The target is EptO, a GspS family pilot lipoprotein of the Escherichia coli type II secretion system.

Target sequence: STVPPSEQLEKMASIVSATRYLKMRCNRSDLPDEQSILNVANRIAIGKGWQSLTQEDIRKHSDDIYVRLTRDSTPEYIKCREFNRRLVPFIGELLARGRG

Starting nanobody, numbered sequentially: QVQLQESGGGLVQAGGSLRLSCAASGQTSSILSMGWFRQAPGKEREFVALITRILSSTYYADSVQGRFTISRDNAETTVYLQMNSLKPEDTAVYYCAASRRIFAFDPSEYDYWGQGTQVTVSS

All structures and binding effects here are model predictions, and experiments might show something different.

The first trial makes three swaps in the nanobody: serine in place of Leu32 (CDR1), valine in place of Ile54 (CDR2) and valine in place of Ile102 (CDR3). Their predicted effect on binding is favorable, and they form the new baseline. CDR1 loosens its hold on the target's Arg68, while position 54 moves from the target's Leu69 to Phe83. Val102 also leaves Leu69, keeps its backbone hydrogen bond to the target's Asp72, adds another to Thr74 and rests against Lys79. Smaller side chains may let the loops settle closer, though no single swap can take the credit.

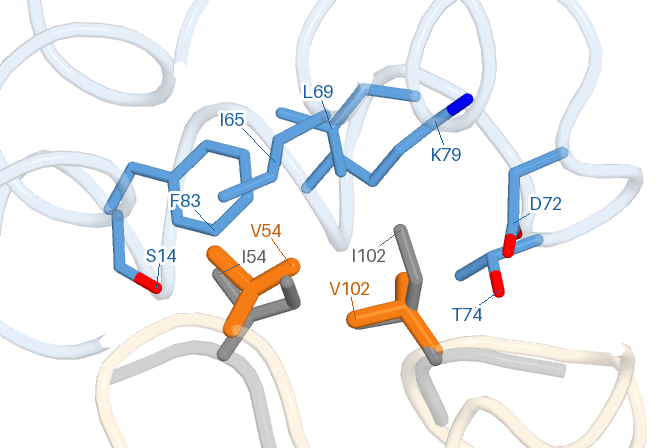
Valines in place of Ile54 and Ile102 near the target's Leu69, Asp72, Thr74 and Phe83, with old side chains gray, new ones orange and target residues blue. These views use one predicted model apiece and draw its polar contacts as dashes; a bond that most other predictions lack is treated as absent in the text.

Next comes tryptophan in place of Val102, and the model predicts a looser binder than the baseline. The backbone bonds survive, but the big ring reaches the target's Lys79, Glu82 and Phe83, while the nanobody's Phe103 loses Lys79 and Phe83. The neighbors appear to compete for one surface.

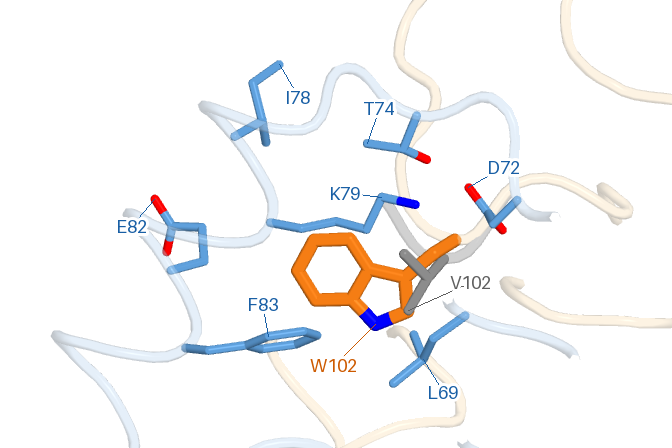
Tryptophan in place of Val102, with the target's Lys79, Glu82 and Phe83.

With histidine in place of Arg101 in CDR3, the variant is expected to be much the weaker binder. Histidine still hydrogen-bonds to the target's Ser73, but neighboring Val102 loses Thr74 and Lys79. Arginine's reach or charge may help seat the loop.

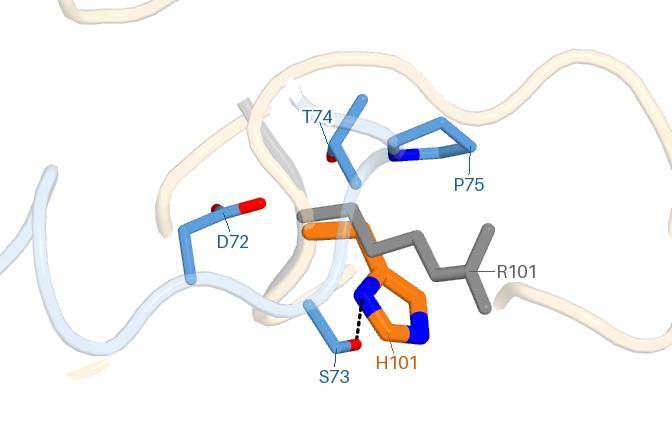
Histidine in place of Arg101, beside the target's Asp72, Ser73 and Thr74.

Valine in place of Arg53 (CDR2), together with proline in place of Phe103 (CDR3), has a strongly detrimental predicted effect. The model finds no reliable way to dock this variant. Arg53 lay near the target's Arg68, and Phe103 covered Thr74, Ile78, Lys79, Glu82 and Phe83. Proline has neither an aromatic ring nor a backbone NH, a plausible cause, although either swap could contribute.

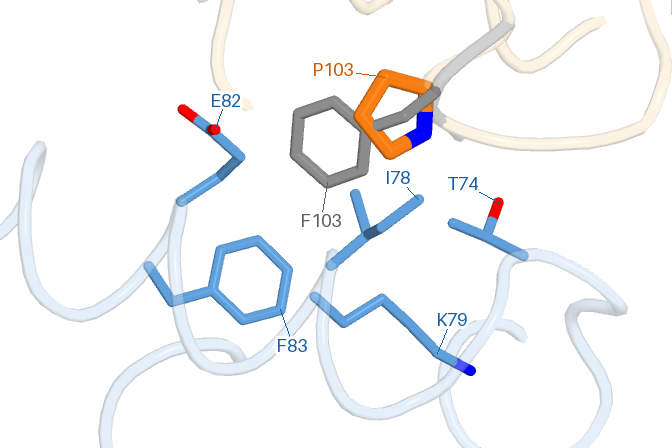
Proline in place of Phe103, laid onto the earlier design's pose near the target's Thr74, Ile78 and Phe83.

The following trial evaluates proline in place of Ala104 in CDR3, and the result is modelled to bind about as tightly as the baseline. Neither residue makes lasting contact with the target. The nanobody's Phe103 loses its backbone bond to the target's Thr74 at no evident net cost. The baseline stays.

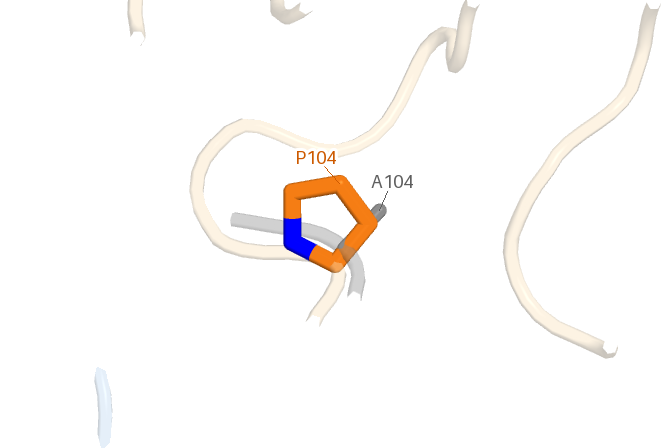
Proline in place of Ala104, with no target residue close enough to draw.

Leucine in place of Phe103 gives what the model expects to be a far weaker binder. The backbone bond to the target's Thr74 remains, but the ring's packing from Thr74 to Phe83 disappears, and the nanobody's Val102 loses packing too. Being hydrophobic seems insufficient here: the site suits a flat ring.

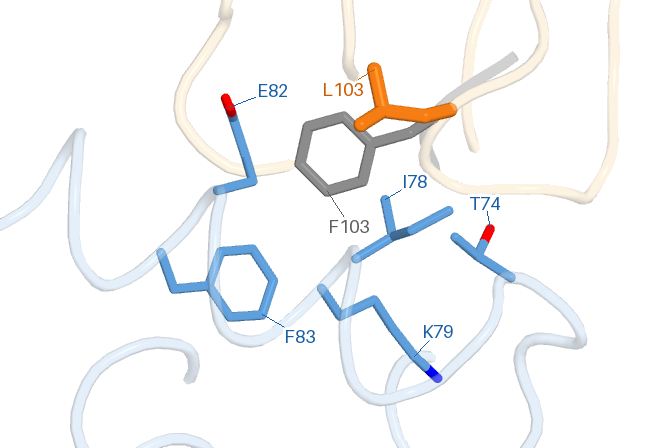
Leucine in place of Phe103, facing the target's Ile78, Lys79, Glu82 and Phe83.

The computed effect of isoleucine in place of Val54 and of Ser57 (CDR2), plus lysine in place of Arg100 (CDR3), is neutral, so none is kept. Ile54 adds the target's Ser14 and Leu69, Ile57 adds Phe83 alongside Arg86, and position 100 still only grazes Asp72. However, the nanobody's Leu55 loses Ala18 and its backbone bond to Ser14, and Val102 loses packing with Thr74. Gains and losses may cancel.

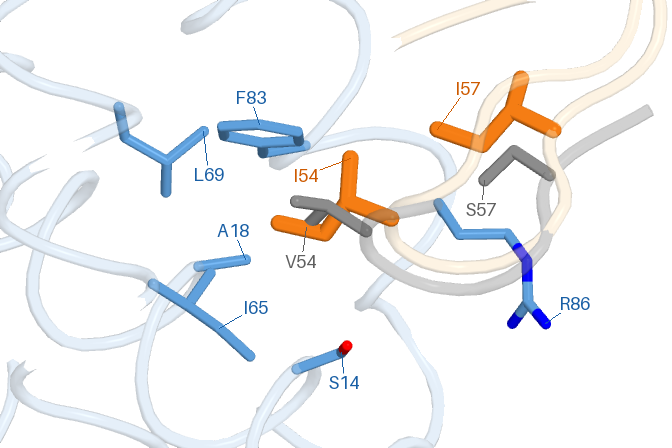
Isoleucines in place of Val54 and Ser57, among the target's Ser14, Leu69, Phe83 and Arg86.

Isoleucine in place of Val54 is now evaluated with glycine in place of Arg101, and predicted binding is much looser. The changes around Ile54 repeat those of the previous, neutral trial, so suspicion falls on glycine. With no side chain, it gives up the hydrogen bond to the target's Ser73 and only brushes Asp72 and Thr74.

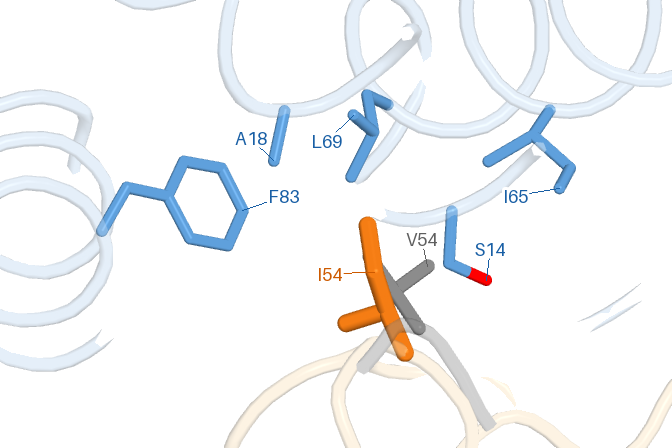
Isoleucine in place of Val54, near the target's Ser14, Leu69 and Phe83.

A CDR2 variant with tyrosine in place of Arg53 and serine in place of Val54 is, by the model, much the weaker binder. Tyr53 leaves the target's Arg68 and scarcely reaches Glu10. Ser54 gives up Phe83 for faint contact with Ser14 and Ile65. A small polar group probably suits this greasy patch poorly, but the swaps cannot be separated.

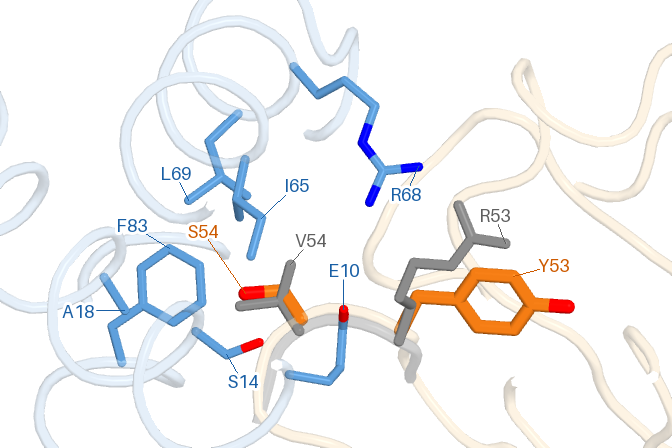
Tyrosine in place of Arg53 and serine in place of Val54, near the target's Glu10, Arg68 and Phe83.

The predicted effect of arginine in place of Ser57 is strongly detrimental. Like serine, it lies against the target's Arg86, and it adds a salt bridge to Glu82. That brings positive charges together, however, and the repulsion may outweigh the bridge.

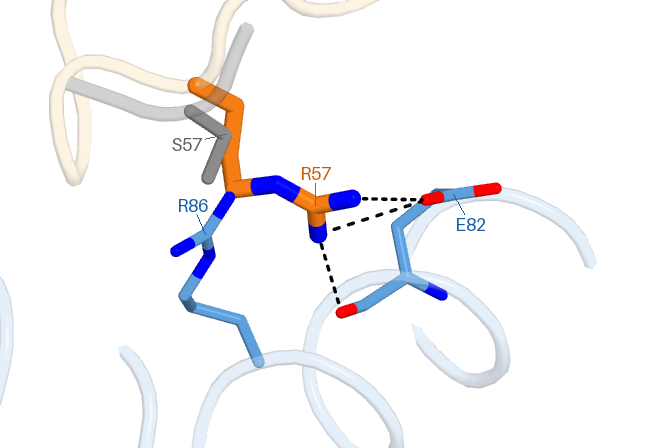
Arginine in place of Ser57, with the target's Glu82 and Arg86.

Glutamate in place of Ser57 comes next, and the computed result is a far looser binder than the baseline. It still touches the target's Arg86 but sits near the negative Glu82, and the nanobody's Leu55 loses its bond to Ser14. With opposite charges side by side on the target, either charge at position 57 seems to meet a repelling neighbor.

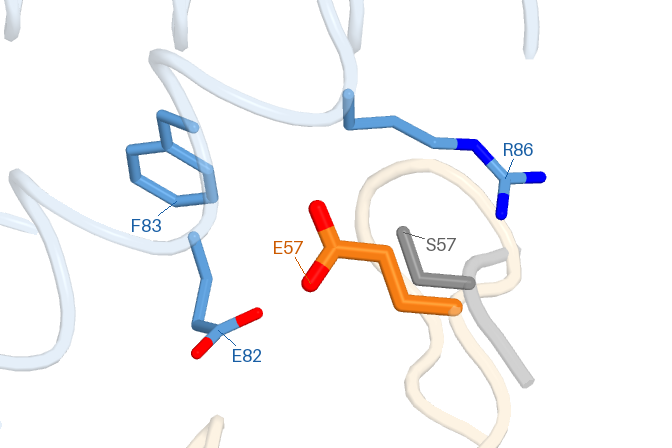
Glutamate in place of Ser57, with the target's Glu82, Phe83 and Arg86.

With leucine in place of Ser56 and asparagine in place of Thr58 (CDR2), plus aspartate in place of Arg100 (CDR3), the variant is predicted to be the weaker binder. Position 56 stays clear of the target, 58 keeps its backbone bond to Arg86, and 100 still skims Asp72. The nanobody's Leu55 loses the target's Ala18, and the new acid may repel Asp72, but the contacts offer no firm explanation.

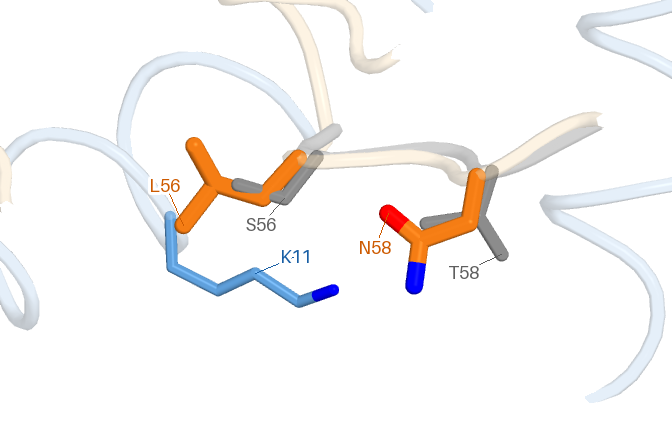
Leucine in place of Ser56 and asparagine in place of Thr58, with the target's Lys11.

Leucine in place of Val54 and isoleucine in place of Tyr59, both in CDR2, have a strongly detrimental modelled effect. Leu54 adds the target's Ser14 and Leu69, while Ile59 touches Glu82 but cannot hydrogen-bond to it as tyrosine did. Backbone bonds from the nanobody's Leu55 to Ser14 and Val102 to Thr74 also go. The extra packing apparently cannot repay the lost polar contacts.

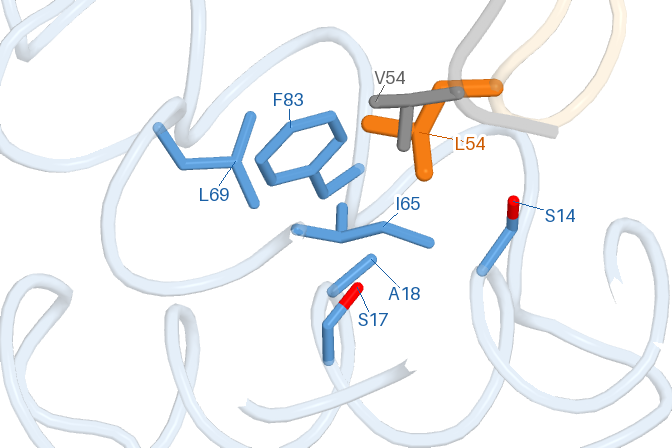
Leucine in place of Val54, near the target's Ser14, Leu69 and Phe83.

Tryptophan in place of Phe103 is evaluated next, yielding a looser predicted binder. The larger ring keeps the target's Thr74, Lys79 and Phe83 and reaches Asp72, but loses Ile78, Glu82 and the backbone bond to Thr74. The nanobody's Val102 also loses Thr74 and Lys79. Tryptophan costs less than leucine did, suggesting that aromatic character helps but size matters too.

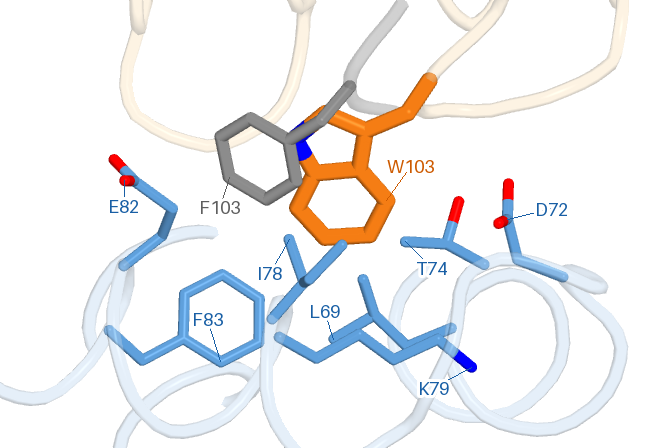
Tryptophan in place of Phe103, among the target's Asp72, Thr74, Lys79 and Phe83.

Versus the baseline, a variant with isoleucine in place of Ser57 and proline in place of Ala104 is expected to be the stronger binder, and both swaps carry forward. Ile57 lies against the target's Arg86, as serine did, perhaps covering its hydrocarbon stem better without adding charge. Pro104 stays off the target, and the nanobody's Phe103 again loses its bond to Thr74. Proline alone was neutral, which hints at isoleucine or the pairing, but isoleucine is never tested alone.

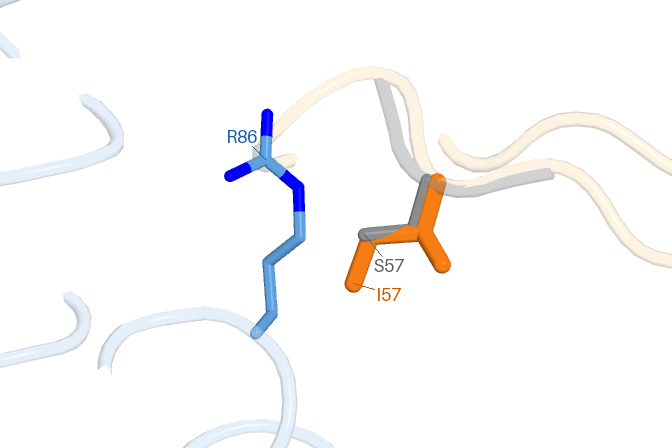
Isoleucine in place of Ser57, beside the target's Arg86.

The predicted effect of glutamate in place of Pro107 in CDR3 is favorable, and it joins the baseline. Neither residue steadily touches the target, yet the nanobody's Phe105 now meets the target's Ile78 and Glu82, and Val54 meets Ile65. The benefit looks indirect, perhaps because removing proline lets the loop rearrange.

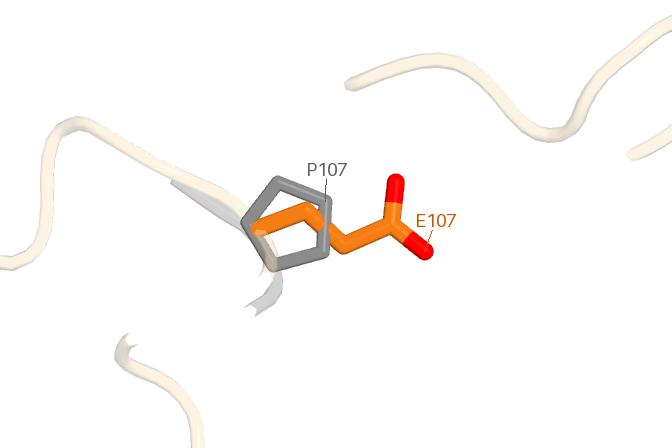
Glutamate in place of Pro107, with no target residue close enough to draw.

Alanine in place of Arg53 is evaluated with tyrosine in place of Arg101, and the model predicts a far looser binder. Ala53 gives up the target's Arg68, and Tyr101 trades the hydrogen bond to Ser73 for packing against Asp72. The pose shifts, bringing some new contacts but costing the nanobody's Leu55 its hold on Ser14 and Arg86. Either arginine may have helped keep the binder in position.

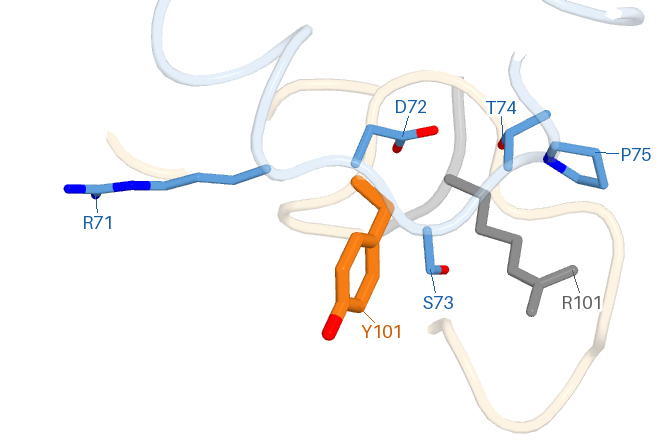
Tyrosine in place of Arg101, beside the target's Asp72, Ser73 and Thr74.

The best design overall carries Ser32, Val54, Ile57, Val102, Pro104 and Glu107. It is predicted to bind far better than the start, with a confidently modelled interface.

Final sequence: QVQLQESGGGLVQAGGSLRLSCAASGQTSSISSMGWFRQAPGKEREFVALITRVLSITYYADSVQGRFTISRDNAETTVYLQMNSLKPEDTAVYYCAASRRVFPFDESEYDYWGQGTQVTVSS

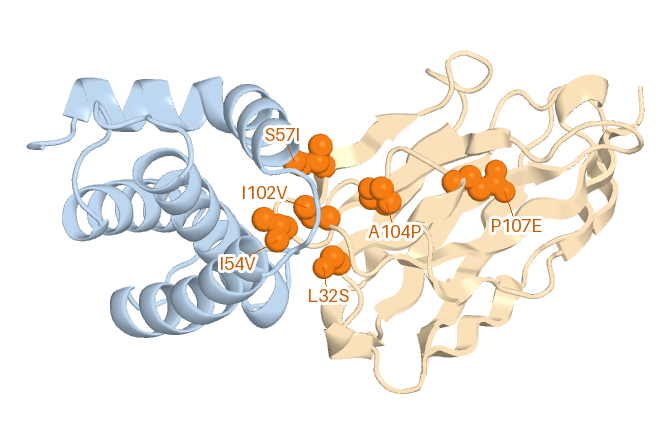
The final complex, with the target pale blue, the nanobody pale orange and side chains that differ from the start as orange spheres.

On this target, the predictions favor well-fitted hydrophobic side chains supported by hydrogen bonds. In CDR2, that means a compact valine at 54 against the target's Ile65 and Phe83, and Leu55, never swapped, nestled among Ser14, Ile15, Ala18, Phe83, Arg86 and Leu87. They favor an uncharged residue such as isoleucine at 57 against Arg86, and Tyr59 bonding to Glu82. In CDR3, they favor arginine at 101 for the target's Ser73, a small valine at 102 with its backbone bonded to Asp72 and Thr74, and phenylalanine at 103 across Ile78, Lys79, Glu82 and Phe83, with Phe105 alongside.

The predictions argue against either charge at 57, tryptophan at 102, and replacing Arg101 or Phe103. Arg53 looks worth keeping despite the target's nearby Arg68, though it was only ever changed alongside other residues. Positions off the interface, such as 107, also deserve attention, since they can alter how other residues meet the target.